Our starting design is a helical minibinder of 77 residues, which lies with its third helix against the MepB protein from Actinomycetes. The structures and binding outcomes we follow are all computed predictions, not measurements.

Here is the target: MTAADIQRVLSVMDALGVPRGELHPEADNGGYDAAACETPGGLVRFRSARVTPRKSGLFVAVWRRASDGGTEPFDVGDQRRLVVVAREGSDVGAFVFPSETLASRGVVSVDGVGGKRGFRVYPPWSAATSPQAAATQRWQCASFLPLTDDAPAPSSTQKLHAEC

And here is the starting binder: EEEEEEEEEEEEYGERRVVNEEKLAKLSPRQIVLFVYAFRELFTNEQFAFIAEYIKKNGPEVYEKYKYFFEEFLARQ

Folding the sequences together gives this model.
């Protein structure tokens, strides 16, 4: 099933003239609508994050099959960007993470070291219930793109990538 | 082999999308700016200049809010 919210991001890319190849499903992480497309700047990987009971934020799996049959994190070099769409009812948006940002935050590996197989995203509408979640939300929202017309504008901050 | 590389590159990316005011009108000026920032390395100076003029005309408050970004990005080479 192709996620409508991922298609919405693709339509925005197309409207702005961003060159890209066809969207291809990925073999793993299908429960998170795993797909990717090429751009001249590198691969753009897509995921839909999922709400989980009793926890704030949404979870997303981001791993690849290792040569030994197990799983391993993606490397910083495996994609240029990771796009994670998030929806909770009428609240919808997309994180557009540069791979280097993911590396600096330990989400992807560098030279086989570190990285995660999944992580939580905290859109601006999510309650950050701990100092760690709030700090995570702050850096993630620097990469956040709202996808609804009725989403309230953030407070008038001066930074281009407004904090949530 | 060299010919295959050239054909693969063109086929891989498909035809370049065309930017025009009709397509931009489907997005708010703020959405345009944020998305352009997120994918900034993929825009040519010509495409960026077109978008900046569009925002200046159709979203002057947004243009003024992000004026530093537009001025800095247009100065790149």
């Amino acid at each position: 099933m192709t996620a409508a919210d991922i298609q919405r991001v693709l339509s925005v890319m197309d409207a702005l003239g961003v060159p890209r190849g066809e969207l291809h499903p990925e073999a793993d992480n299908g429960g998170y609508d795993a797909a990717a497309c090429e751009t001249p700047g590198g691969l753009v990987r897509f995921r839909s994050a999922r709400v989980t009971p009793r926890k704030s934020g949404l979870f997303v799996a981001v791993w690849r099959r290792a040569s030994d049959g197990g799983t391993e994190p993606f490397d910083v070099g495996d994609q240029r960007r990771l796009v994670v769409v998030a929806r909770e009812g009428s609240d919808v948006g997309a994180f557009v993470f540069p791979s280097e940002t993911l590396a600096s935050r330990g989400v992807v590996s560098v030279d086989g070291v570190g990285g995660k197989r999944g992580f939580r995203v905290y859109p601006p509408w999510s309650a950050a219930t701990s100092p760690q979640a709030a700090a995570t939300q702050r850096w993630q929202c620097a990469s956040f793109l709202p996808l609804t017309d009725d989403a309230p504008a953030p407070s008038s901050t001066q930074k281009l990538h407004a904090e949530c | 082999e060299e010919e295959e590389e050239e054909e693969e590159e063109e086929e891989e990316y498909g035809e370049r999308r065309v930017v025009n005011e009709e397509k931009l009108a489907k997005l708010s000026p703020r959405q345009i700016v944020l998305f352009v920032y997120a994918f900034r390395e993929l825009f040519t100076n010509e495409q960026f200049a077109f978008i900046a003029e569009y925002i200046k005309k159709n979203g002057p408050e947004v243009y003024e809010k992000y004026k530093y970004f537009f001025e800095e990005f247009l100065a790149r080479q």

Along helix 3, the binder's F35 and F39 meet greasy target residues such as M13, while its E41 pairs with target R80 and R81. Each trial modifies the best design so far, which we call the baseline. Residues belong to the binder unless marked as the target's.

We begin with Y37→Q/A38→G in helix 3, where Y37 rests against target L160 and H161, and A38 touches target V96 and makes a backbone hydrogen bond to target R81. The pair is disfavored by the calculation. The hydrogen bond survives, but both positions lose their packing, which probably explains the cost.

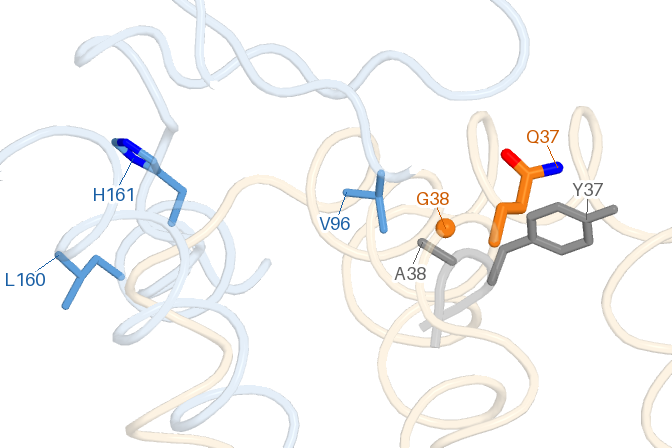
Y37→Q/A38→G beside target V96, L160 and H161, with old side chains gray, new ones orange and target residues blue. The close-ups each come from a single predicted structure, whose polar contacts are dashed; the description keeps to bonds found in a majority of the models.

The second trial is K23→A/Q47→M. K23, in helix 2, leans on target A15, and Q47, in helix 4, grazes target G17. The calculation is about indifferent, so the baseline stays. Both replacements pack against those same partners, suggesting that the lysine's length and charge add little here.

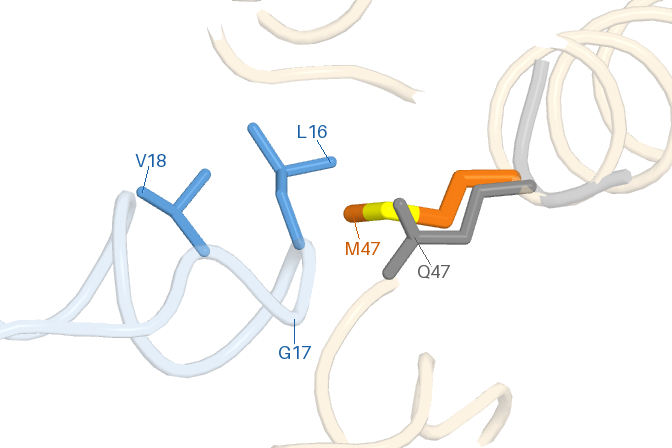
Q47→M beside target L16, G17 and V18.

Next, Y37→F removes just the hydroxyl from the ring lying against target L160 and H161. The calculation disfavors it. Phenylalanine keeps no lasting contact, so the hydroxyl may help position the ring, though no hydrogen bond appears to explain how.

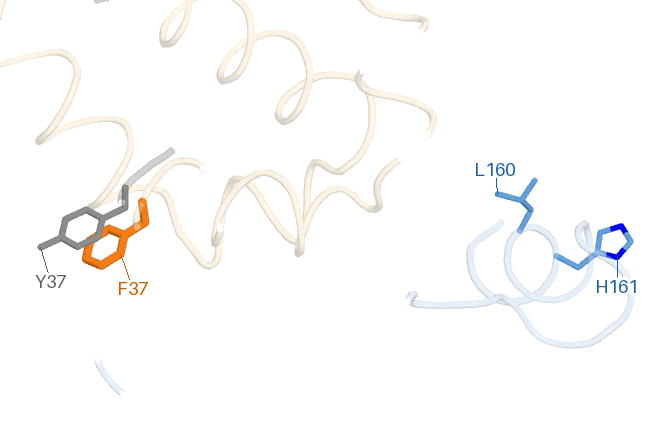
Y37→F with target L160 and H161.

With L24→Y, we enlarge a helix 2 residue that only brushes target A15 and L16. This change is disfavored. Tyrosine does pack on both, but the binder shifts and its V19 leaves target L16. Perhaps making room for the ring costs more than it gains.

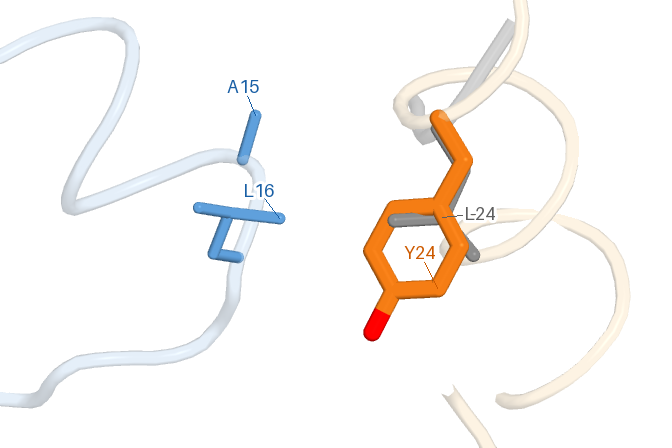
L24→Y near target A15 and L16.

L27→G removes a loop side chain, just before helix 3, that sits on target V12 and L16. It is strongly disfavored, and no reliable bound arrangement emerges. Glycine plausibly both gives up hydrophobic contact and loosens the loop.

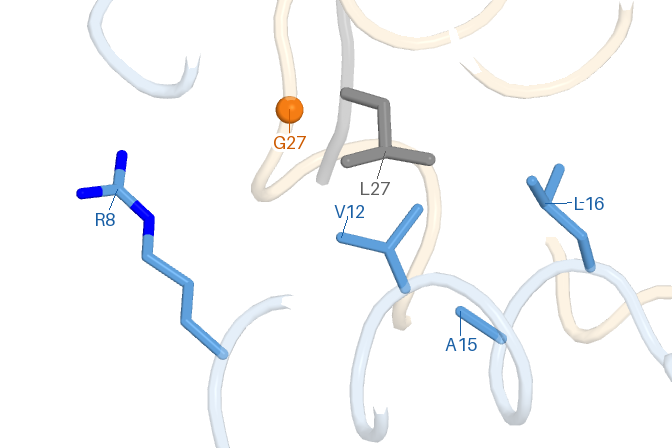
L27→G with target R8, V12, A15 and L16.

Now consider V19→Q/K23→M/F39→V/Y66→V. On the target, V19 touches L16, K23 touches A15, F39 touches M13, R81 and V96, and Y66 touches L160. The calculation strongly disfavors the set and cannot place the binder with confidence. Losing two aromatic rings is a likely cause, but the changes cannot be separated.

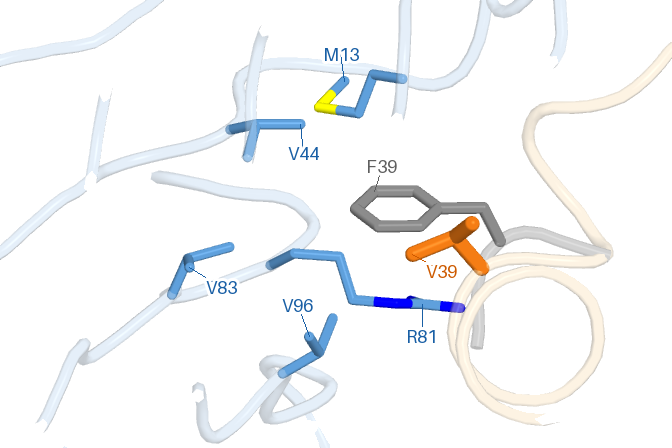
F39→V among target M13, V44, R81, V83 and V96.

F43→L alters the loop after helix 3, where the ring covers target L16 and V18. It is favored by the calculation and becomes the baseline. Leucine keeps both contacts as the binder settles differently: N20 gains a backbone hydrogen bond with target A15, L24 packs there too, and F35 reaches target L147, while V19, L27 and I32 leave target L16. The smaller side chain may allow a better overall seating.

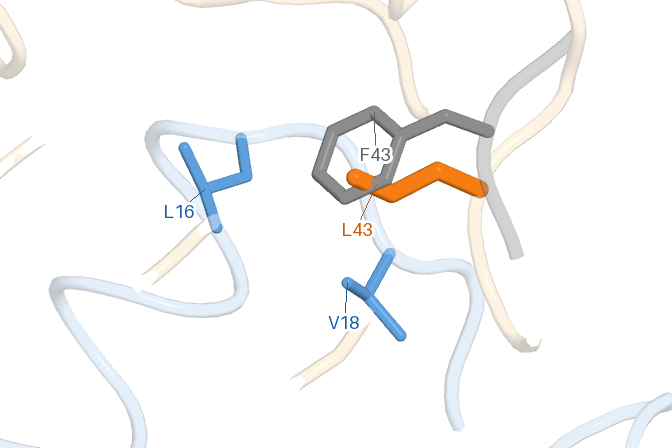
F43→L against target L16 and V18.

In E9→Y/K23→A, we replace a helix 1 glutamate with no stable partner and the lysine on target A15. The calculation favors the pair, and we carry both forward. Y9 lands on target P40, A23 still touches target A15, and Y13 regains packing on target E38, T39 and P40. Aromatic rings sit well on proline, so Y9 may steady helix 1, although this trial does not isolate it.

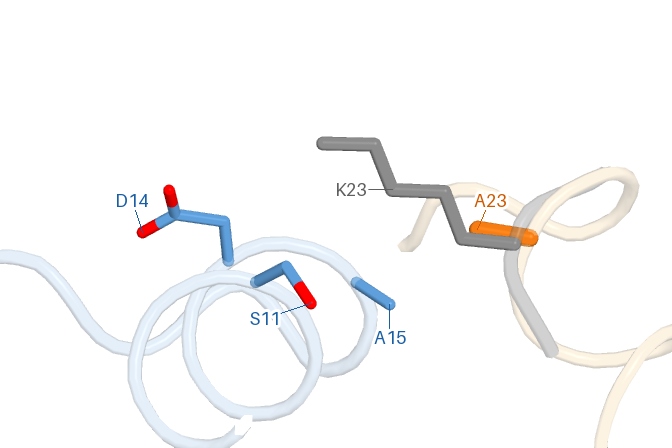
K23→A near target S11, D14 and A15.

Then comes E1→S/N20→D/Q31→T/F39→Y. E1 has no regular contact, N20 bonds to the backbone of target A15, Q31 skims target P146 and T148, and F39 now touches target M13 and V96. The combination is favored, and all four changes join the baseline. S1 stays free, D20 adds packing on target A15, T31 hydrogen-bonds to the backbone of target P146, and Y39 extends to target V18 and R81. Any of these additions could contribute.

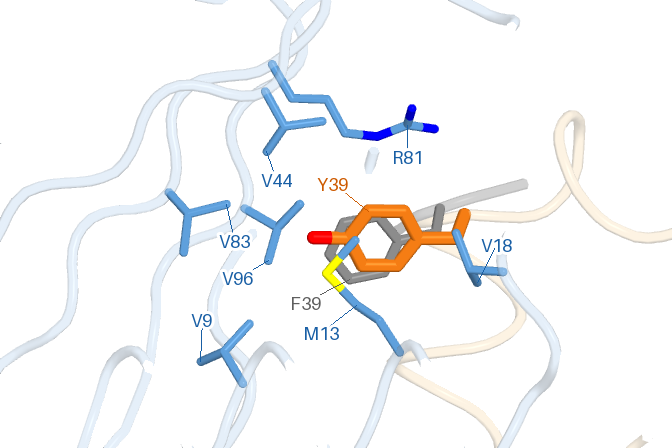
F39→Y among target M13, V18, R81 and V96.

Y9→L/R17→I acts on helix 1 and the following loop. Y9 now spans target P19 and P40, while R17 forms a salt bridge with target D14, touches target G17 and lies near the like charge of target R20. The calculation strongly disfavors this pair. With no dependable complex to inspect, we can only suspect the loss of the ring and the salt bridge.

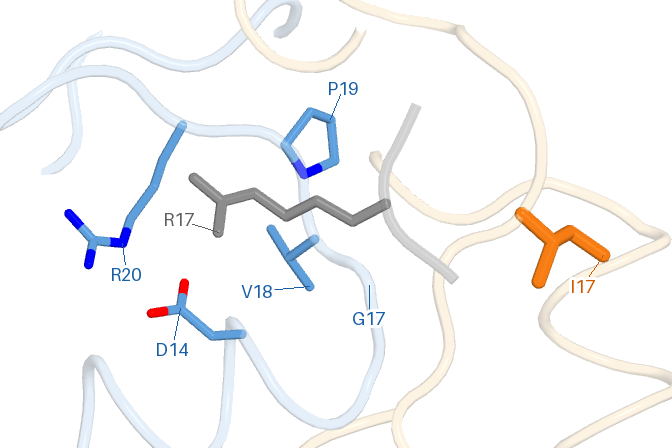
R17→I, overlaid on the baseline's pose, near target D14, G17, P19 and R20.

Take L27→F/F35→I/Y39→F/Y66→S. L27 touches target V12; F35 spans target V9, V12, L16, L145 and L147; Y39 meets target M13, V18, R81 and V96; and Y66 rests on target L160. This set is disfavored. I35 no longer reaches target V9 or L147, F39 trades target V18 and R81 for target L16, and F27 and S66 make only glancing contact. Thinner hydrophobic coverage is the likely reason.

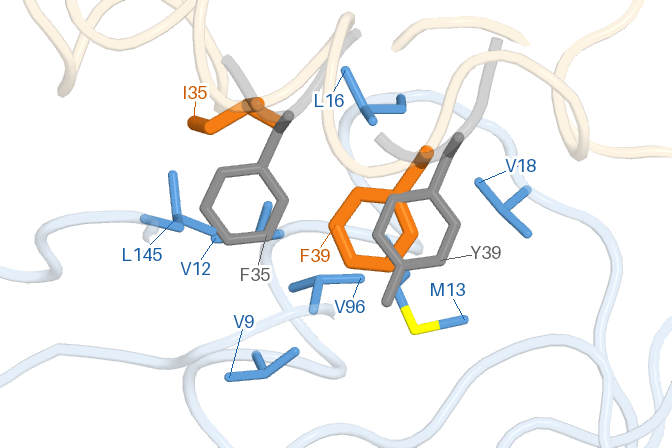
F35→I/Y39→F with target V9, V12, M13, L16, V18, V96 and L145.

L24→Q/F35→R/Y39→G/E41→D changes those same two central rings, the leucine on target A15 and the glutamate paired with target R80 and R81. It is heavily disfavored, leaving the binder's position uncertain. Putting a charge into a greasy patch while deleting a neighboring ring would be expected to undermine binding.

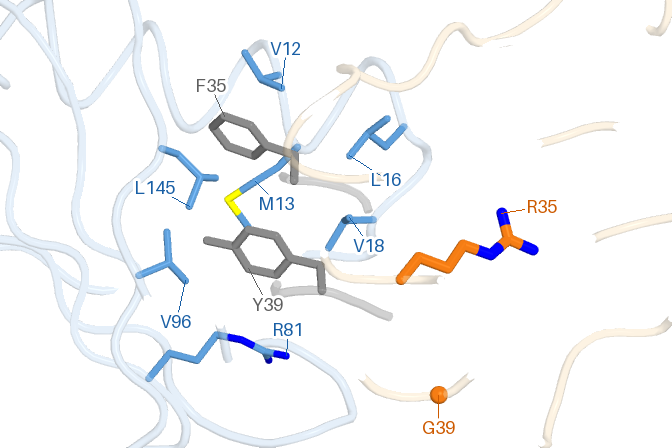
F35→R/Y39→G, overlaid on the baseline's pose, with target V12, M13, L16, V96 and L145.

For R40→M/Q47→I, note that R40 has no persistent partner, while Q47 now packs on target G17 and hydrogen-bonds to its backbone. The calculation disfavors the pair by a wide margin. M40 remains free, I47 keeps the packing without the bond, and V36 and L43 come off target L16. The lost bond may matter, which would fit methionine being tolerated earlier, before that bond had formed.

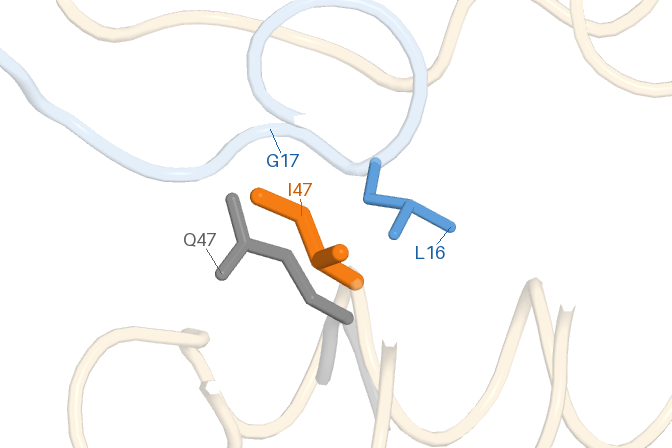
Q47→I beside target L16 and G17.

Now Y9→L is made alone, replacing the ring across target P19 and P40. It is strongly disfavored. Leucine holds only target P40, suggesting that this baseline benefits from a side chain broad enough to span both prolines, though the visible loss is small for so large an effect.

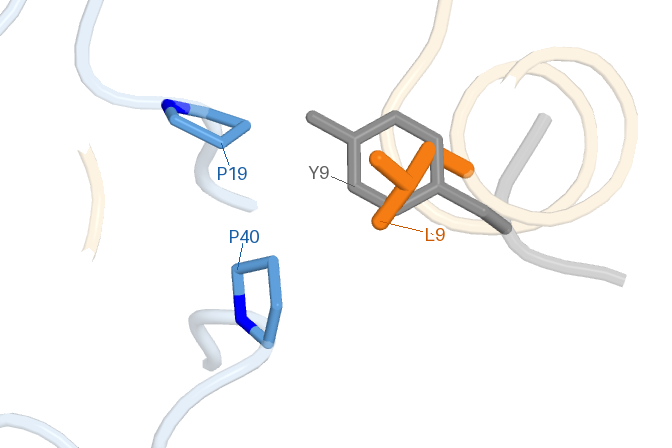
Y9→L with target P19 and P40.

R17→I/F35→H/Y37→Q/E41→D involves the salt bridge to target D14, the central phenylalanine, the ring on target L160 and the acid facing target R80 and R81. The calculation strongly disfavors it. D41 keeps both salt bridges, but the binder shifts, I17 touches target P19 instead, H35 retains only target V12 and L145, and Q37 disengages. The damage probably lies mostly with those three.

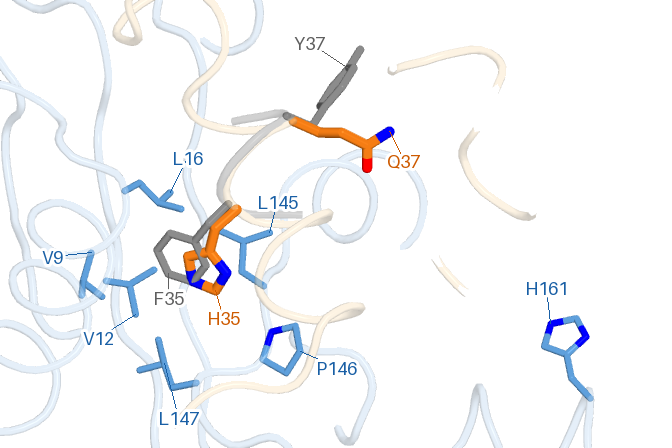
F35→H/Y37→Q near target V9, V12, L16, L145, L147 and H161.

In Y13→W/F35→Y/R40→E/Q47→M, Y13 and Q47 start out bonded to the backbone of target T39 and G17 respectively, F35 fills its hydrophobic patch, and R40 is unengaged. This set is sharply disfavored. W13 and M47 keep their packing but lose those bonds. Y35 bonds to the backbone of target P146 yet gives up target V9, L16 and L147, and E40 hardly reaches target R81. The new bond apparently cannot repay the losses.

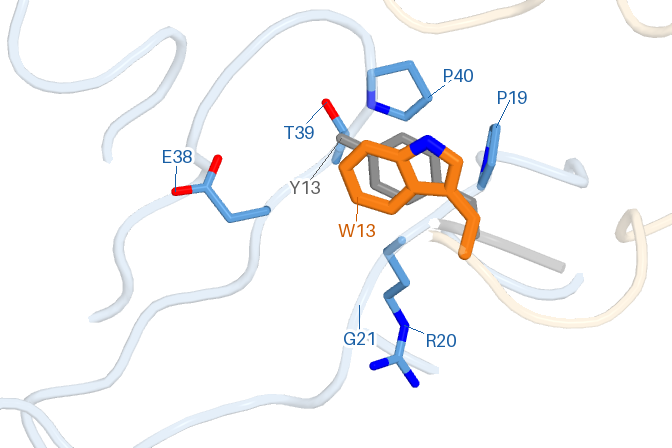
Y13→W beside target R20, E38, T39 and P40.

R17→L changes only the loop arginine, which pairs with target D14, touches target G17 and sits near target R20. The calculation disfavors it strongly. Leucine packs on target P19, the binder moves, and Y13 loses its bond to target T39 and its contact with target R20 and E38. The salt bridge seems to hold this region in register, outweighing any repulsion between the arginines.

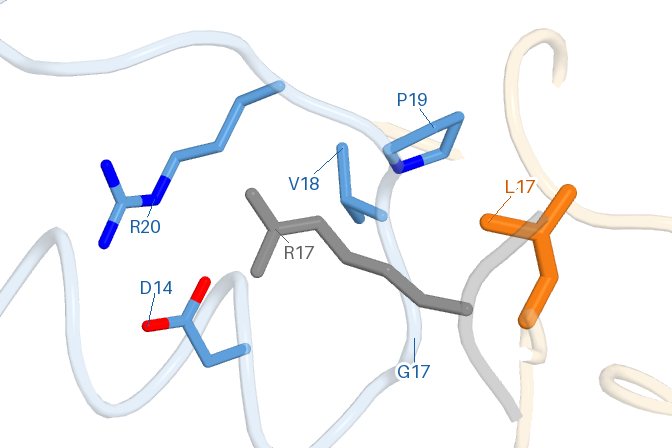
R17→L with target D14, G17, P19 and R20.

D20→K/R30→E/F35→V/Y37→G replaces residues that touch, in order, target A15, target P154, the hydrophobic patch and target L160. It is strongly disfavored by the calculation. K20 and G37 lose steady contact, E30 only grazes target P154, and V35 falls short of target V9 and L147. The cost is probably shared among these sites.

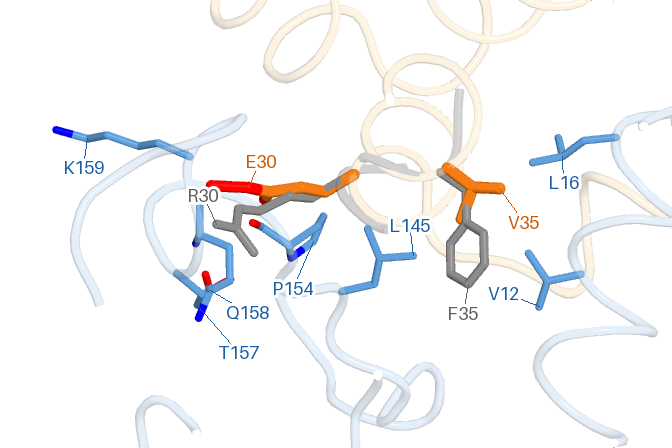
R30→E/F35→V near target V12, L16, L145 and P154.

The best design is therefore the one from the ninth trial, carrying E1→S/E9→Y/N20→D/K23→A/Q31→T/F39→Y/F43→L. The calculation greatly favors it over the start, and its interface is predicted with confidence.

Its sequence is: SEEEEEEEYEEEYGERRVVDEEALAKLSPRTIVLFVYAYRELLTNEQFAFIAEYIKKNGPEVYEKYKYFFEEFLARQ

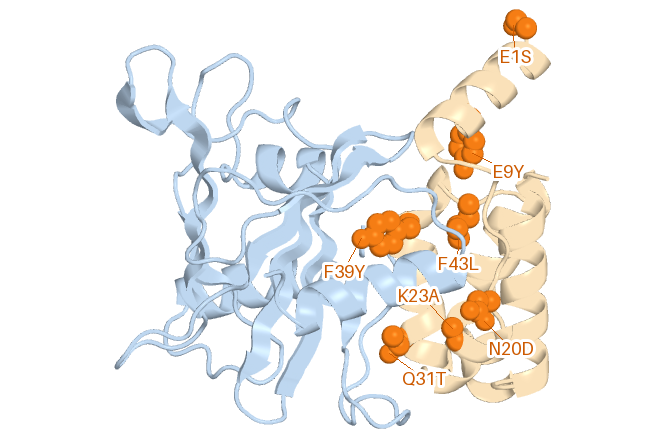
The whole final complex, with the target pale blue, the binder pale orange and side chains that differ from the start as orange spheres.

So what does this target want? At the center, the predictions favor large aromatic residues on helix 3: F35 against target V9, V12, L16, L145 and L147, and Y39 against target M13, V18, R81 and V96. Around them, they favor leucines at binder positions 27 and 43, covering target V12, L16 and V18, and tyrosines at positions 37 and 9, on target L160 and the target prolines P19 and P40.

At the rim, they favor a positive R17 opposite target D14. The preferred design also places an acid at position 41 by target R80 and R81, and hydrogen-bonds to the target's backbone through Y13, D20, T31 and Q47, though these positions change only in combination with others.

The predictions argue against glycine at position 27, a bulky ring at 24, phenylalanine at 37 and leucine at 9 or 17. They also disfavor the combinations that shrink F35, make it polar, or trade established hydrogen bonds at the rim for packing alone.